# Mutating a helical minibinder against GspF

The starting design is a 93-residue helical minibinder set against general secretion pathway protein GspF from Pseudomonadota, possibly a single domain of that protein. All structures, and every gain, loss or tie described here, are computational estimates rather than measurements.

Target sequence: MLSNNKIVRAHSSDEYIDMIKQALDETFDLRQAIEFDEEFLADARPLVDAIEIALKALYESMKAGNYEFATGDLPYMAEMKKYHESMVPFRYLLKRINETHNKGLELEPS

Starting binder sequence: SRRRERRRRLRELMEEVAGFSDEELAEKIEEVAREARELASELSPEHEKPVRALFKYAMDAAENGDYRFAAELLYRFRLRIEEVLEEEAERRR

The binder meets the target mainly through its third and fourth helices. Binder residues H47, P50, V51, L54, R80, I81 and V84 surround the target's F36, while F69, L73 and R76 rest against its F40. Binder Y57 reaches toward the target's H84–F90 loop, and R6 and R7 of the first helix form salt bridges with target E39.

Each mutant is built on the working design, the best so far, and compared with it. Mutated positions always belong to the binder.

## L43V, A53V and I81M

Loop residue L43 grazes target F36, A53 in helix 3 lies against target D29 and A33, and I81 in helix 4 packs against F36. This form of the binder is predicted to grip the target less tightly and is dropped.

V43 makes no steady contact, V53 keeps only D29, and M81 stays on F36. Binder Y57 also lets go of target M87. Valine branches close to the backbone and may fit poorly at 53, but no mutation can be singled out.

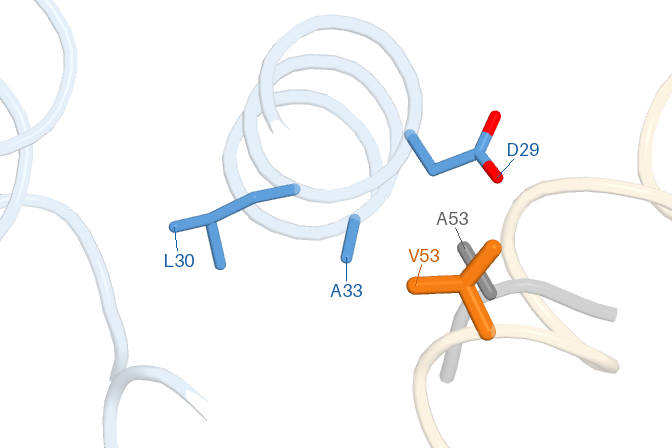
A53V beside target D29, L30 and A33, with the old side chain gray, the new one orange and target residues blue. Only one of the repeated predictions is pictured each time, with dashes for its possible hydrogen bonds; the discussion ignores those that don't recur across predictions.

## P50K and L73I

P50 in helix 3 touches target F36, and L73 in helix 4 touches target F40. The mutations make little difference to predicted binding, so the working design stands.

K50 lies along target Q32, E35 and F36 and forms a salt bridge with E35, whereas I73 leaves F40 and only brushes L41. A gain and a loss may cancel.

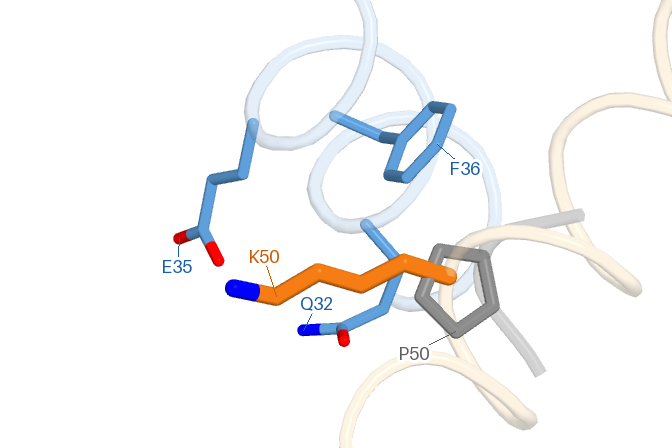
P50K with target Q32, E35 and F36.

## D60A

D60, in helix 3, rests against target P89. Against the working design, the D60A mutant roughly ties on predicted affinity and is not kept.

Alanine still reaches P89, and binder K56 gains a salt bridge with target D29. The carboxylate has no polar partner on the target in this pose, which probably makes it dispensable.

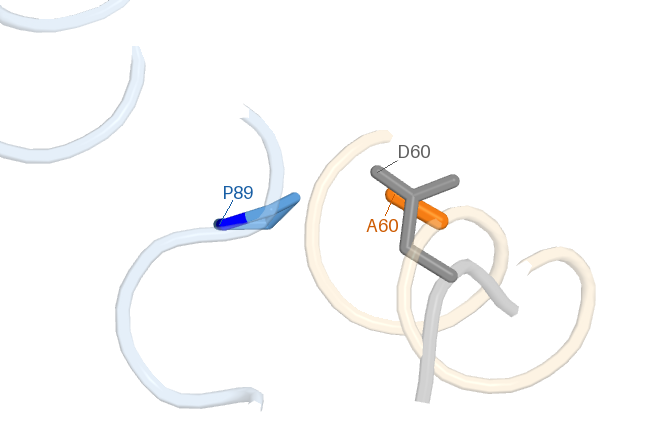
D60A next to target P89.

## R6Y, R34E and P50A

R6 in helix 1 pairs with target E39, R34 in helix 2 has no steady target contact, and P50 sits on target F36. This form is predicted to grip the target more tightly and becomes the working design.

Y6 packs against target F40, binder R3 takes over the E39 salt bridge, and A50 touches Q32 and F36. E34 stays clear of the target. Aromatic packing and a more helix-friendly residue at 50 could both help, though neither is tested alone. In the new pose, binder D60 hydrogen-bonds to target S86 and forms a salt bridge with R91.

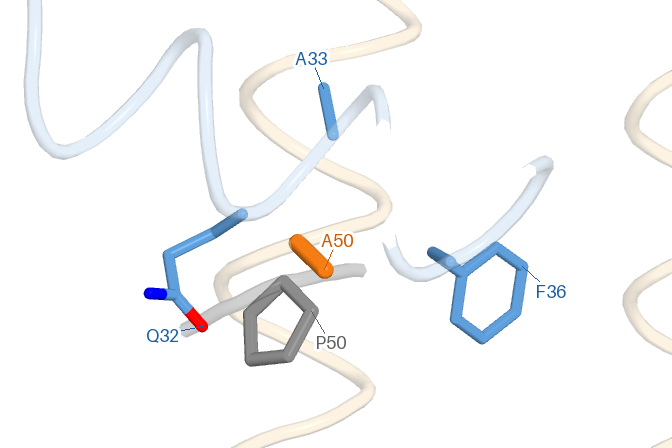
P50A with target Q32, A33 and F36.

## R4E and N64M

R4 in helix 1 has no steady target contact, and N64 in helix 3 lightly touches target E85, S86 and R91. Together the mutations make predicted binding worse, and both are discarded.

E4 still makes no steady contact. M64 packs against target H84, E85 and S86, but binder D60 and the backbone of A61 lose their hydrogen bonds to S86. Methionine may crowd this polar patch, and adding negative charge near an acidic target could also cost something.

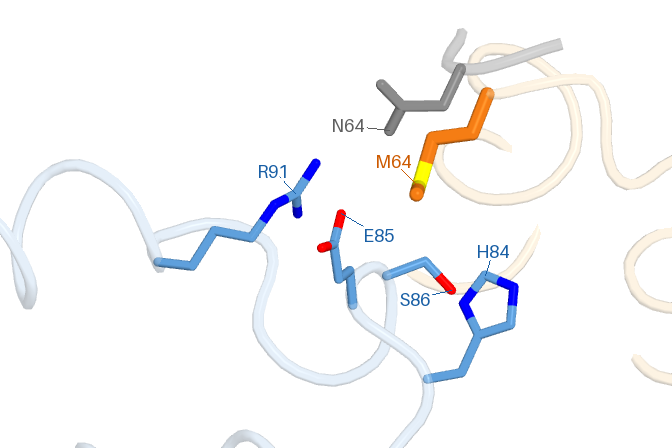
N64M with target H84, E85, S86 and R91.

## E46T and A53R

Both positions lie in helix 3, where E46 has no steady target contact and A53 touches target D29. Against the working design, this mutant loses heavily on predicted affinity and is dropped.

The model cannot place it on the target with confidence, so its contacts offer no explanation. Arginine might seem suited to D29, but nonpolar target residues L30 and A33 lie nearby and could partly bury its charge. E46T may also contribute.

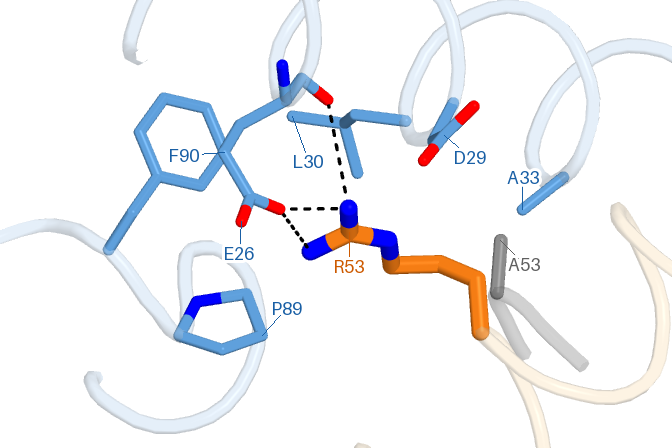
A53R with target E26, D29, L30, A33, P89 and F90.

## Y57M and D60A

Y57 in helix 3 packs against target S86 and M87, and D60 bonds to S86 and R91. The doubly mutated binder is expected to hold the target less tightly and is set aside.

M57 keeps only M87, and A60 touches P89 without any polar bond. Binder R3 also loses target E39, and V51 loses F36. A looser hold on the target's loop is a plausible cause.

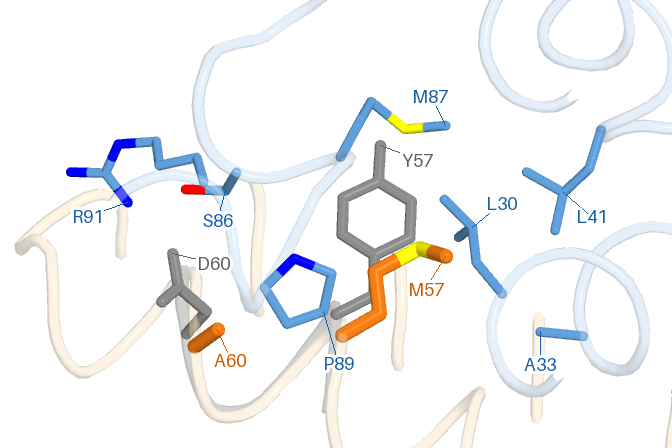
Y57M and D60A with target L30, A33, L41, S86, M87, P89 and R91.

## A50G, Y57M and D60A

The same pair is joined by a mutation of A50, which touches target Q32 and F36. The combination makes predicted binding far worse, and the working design is unchanged.

M57 and A60 sit as before, while G50 only skims target Q32, A33 and F36. Since the loss exceeds that of the pair alone, glycine probably adds a cost: it removes a packing methyl group and tends to loosen helices.

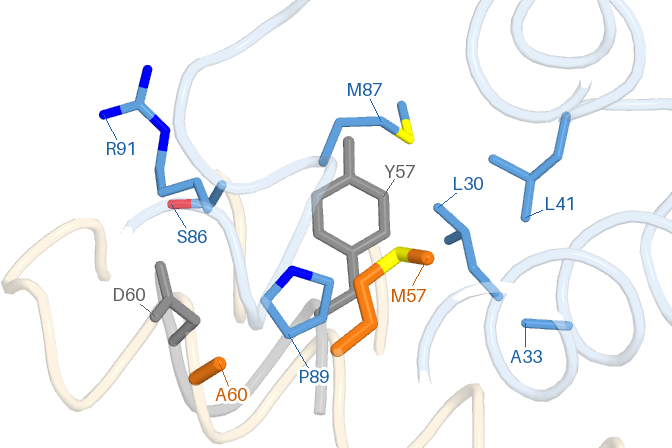
Y57M and D60A in the triple mutant, with target L30, A33, L41, S86, M87, P89 and R91.

## D60A on the R6Y, R34E, P50A background

D60A is now made alone, on a design whose aspartate bonds to target S86 and R91. It loses to the working design by a wide margin on predicted affinity and is not kept.

A60 touches only P89, and the pose shifts, with binder Y6 leaving target F40 and L54 leaving D37. The mutation that was neutral in the starting design likely hurts here because it now removes polar bonds. The contacts do not explain why the loss is milder alongside Y57M.

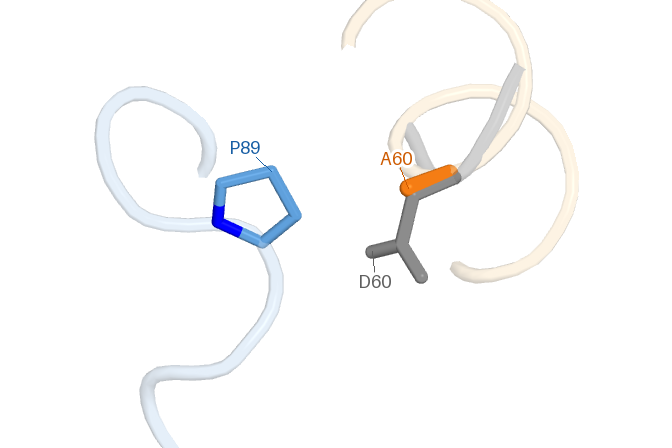
D60A near target P89, with the old binder laid onto the new pose.

## N64Y

N64 sits at the edge of target E85, S86 and R91. The N64Y form is predicted to grip the target far less tightly and is dropped.

Y64 packs against target P89 and hydrogen-bonds to its backbone, but binder V51 loses F36 and L54 loses D37. As with methionine, a larger side chain here seems to win local contacts while disturbing others.

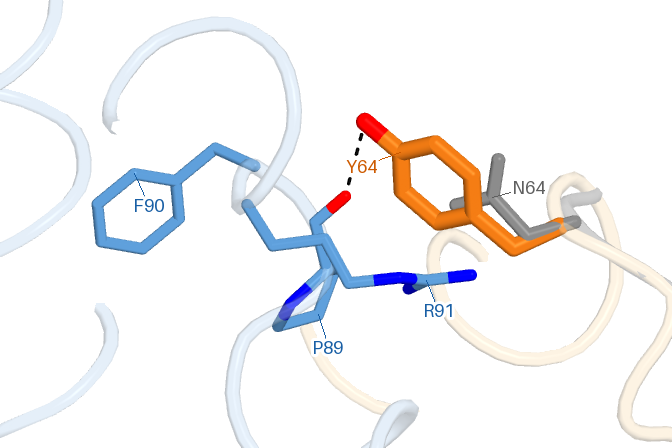
N64Y with target P89, F90 and R91, the old binder being laid onto the new pose.

## L54F

L54 in helix 3 packs against target A33, F36 and D37. L54F leaves predicted binding about the same and is not carried forward.

F54 keeps these partners and adds L41, but binder H47 loses target F36 and A50 loses Q32. The site apparently has room for a ring, with neighboring losses offsetting the extra packing.

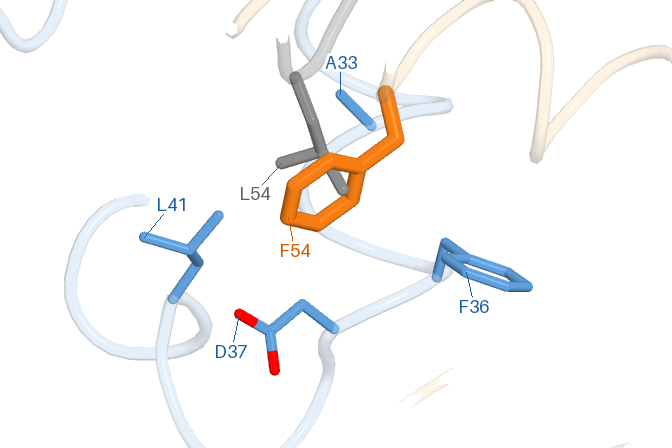
L54F with target A33, F36, D37 and L41.

## V51Y

V51 in helix 3 is one of the residues enclosing target F36. Against the working design, the V51Y mutant loses badly on predicted affinity and is discarded.

No reliable bound arrangement emerges. Tyrosine is probably too large for this position, where it could take up the space that F36 needs.

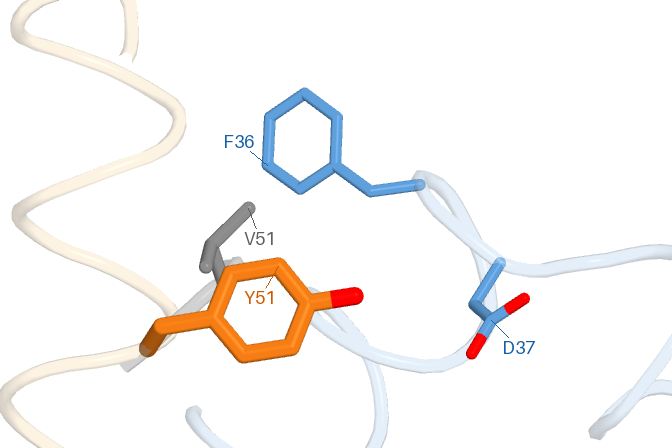
V51Y beside target F36 and D37.

## K49R

K49 in helix 3 makes only glancing contact with target F28 and D29. The K49R form is predicted to grip the target much more tightly and becomes the working design.

R49 forms salt bridges with target D25 and D29, hydrogen-bonds to the D25 backbone, and packs against F28 and D29. The charge is unchanged, so the gain likely comes from arginine's longer reach and its flat guanidinium group, which can donate hydrogen bonds in several directions.

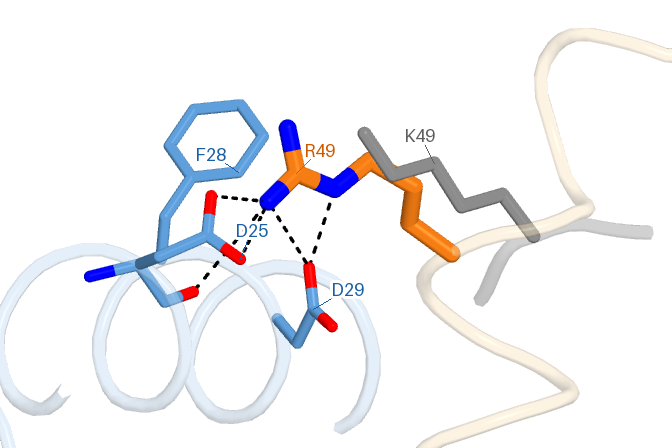
K49R with target D25, F28 and D29.

## A53M and D60A

A53 touches only target D29, while D60 bonds to S86 and R91 and rests on P89. The pair makes predicted binding better, and this mutant becomes the working design.

M53 extends across target E26, D29, L30, A33, P89 and F90, between a helix and the loop. A60 retains only a contact with S86. Since D60A alone was neutral or harmful on earlier backgrounds, methionine is the likelier source of the gain, although it is not tested alone. Flexible, unbranched and uncharged, it may fill this recess as valine and arginine could not.

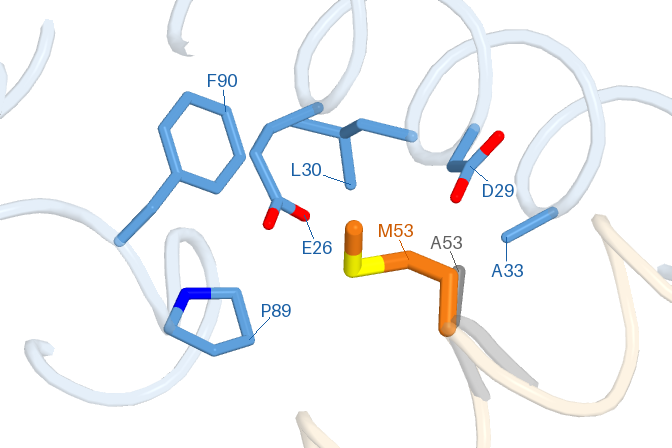
A53M with target E26, D29, L30, A33, P89 and F90.

## A60E

A60 rests against target S86. Against the working design, the A60E mutant about ties on predicted affinity, so alanine stays.

E60 packs against S86 and P89 but restores neither the hydrogen bond nor the salt bridge that aspartate made. Negative charge without those bonds appears to add little.

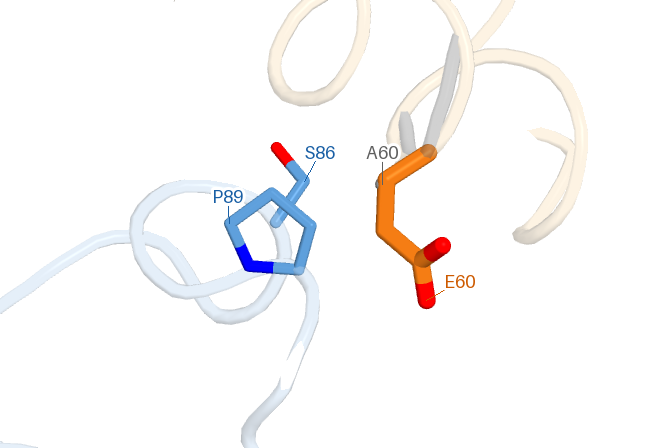
A60E with target S86 and P89.

## M53Y, A60N and R80W

M53 fills the recess by target L30 and F90, and A60 touches S86. R80 in helix 4 packs against target F36 and D37 and hydrogen-bonds to the F36 backbone. This form is expected to hold the target far less tightly and is dropped.

Y53 loses E26 but bonds to the M87 backbone, N60 bonds to the S86 backbone, and W80 keeps arginine's contacts while adding E39. Binder F77 loses target F40. These contacts do not account for so large a loss. The rigid rings may strain the fit, and R80W removes a positive charge beside acidic residues.

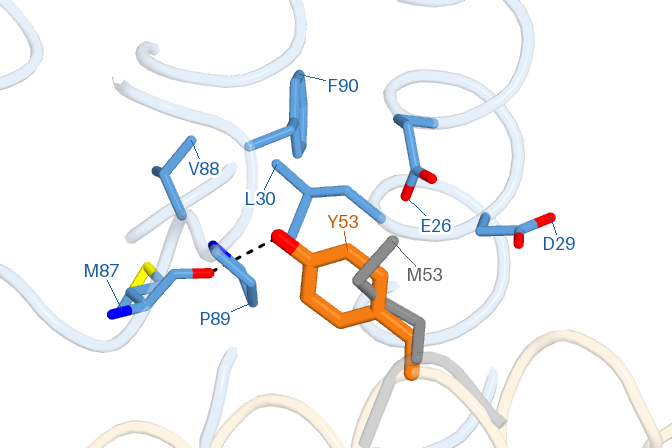
M53Y with target E26, D29, L30, M87, V88, P89 and F90.

## R3L and R80W

R3 in helix 1 forms a salt bridge with target E39, and R80 holds F36 and D37. The mutations make predicted binding far worse, and neither is kept.

The model finds no convincing placement for this binder. Both mutations remove positive charge facing an acidic stretch of the target. R80W appears in two heavily weakened mutants, which makes it suspect, but it is never isolated.

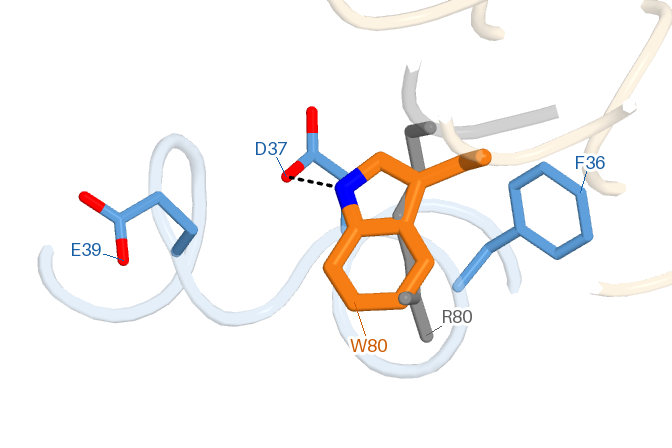
R80W with target F36, D37 and E39.

## The resulting design

The best design overall carries R6Y, R34E, K49R, P50A, A53M and D60A. It is predicted to bind far better than the starting design, and its modelled interface is confident.

Final binder sequence: SRRREYRRRLRELMEEVAGFSDEELAEKIEEVAEEARELASELSPEHERAVRMLFKYAMAAAENGDYRFAAELLYRFRLRIEEVLEEEAERRR

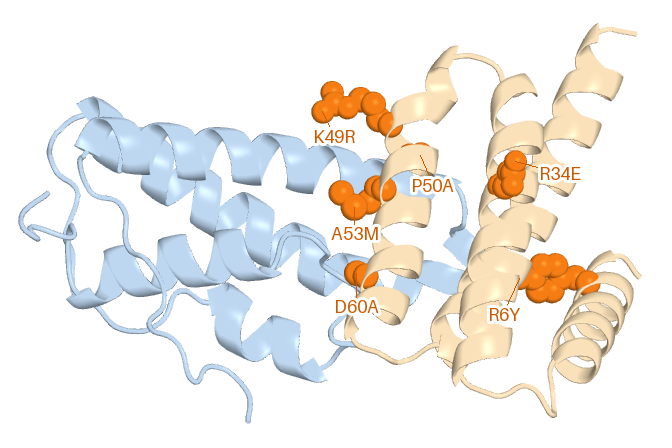
The whole final complex, with the target pale blue, the binder pale orange and side chains that differ from the start as orange spheres.

## What the predictions favor against GspF

The predictions favor a close, largely nonpolar enclosure of target F36, formed by binder L43, H47, A50, V51, L54, R80, I81 and V84, with L73, R76 and F77 covering target F40. Position 51 appears to need a compact side chain, whereas 54 accepts leucine or phenylalanine.

The best-supported single gain is arginine at binder 49, facing target D25 and D29. Flexible, nonpolar methionine is favored at 53, reaching target L30, A33, P89 and F90. Arginines at 3 and 80 are worth retaining beside the target's acidic D37–E39 stretch.

Along the target's loop, the favored designs keep Y57 and a small polar N64, which ends up hydrogen-bonded to target E85 and R91. Position 60 depends on context: aspartate matters when it bonds to S86 and R91, but alanine serves alongside R49 and M53.

The predictions argue against tyrosine at 51 or 64. On the weaker evidence of combined mutations, they also disfavor glycine at 50, valine, arginine or tyrosine at 53, methionine at 64 and tryptophan at 80.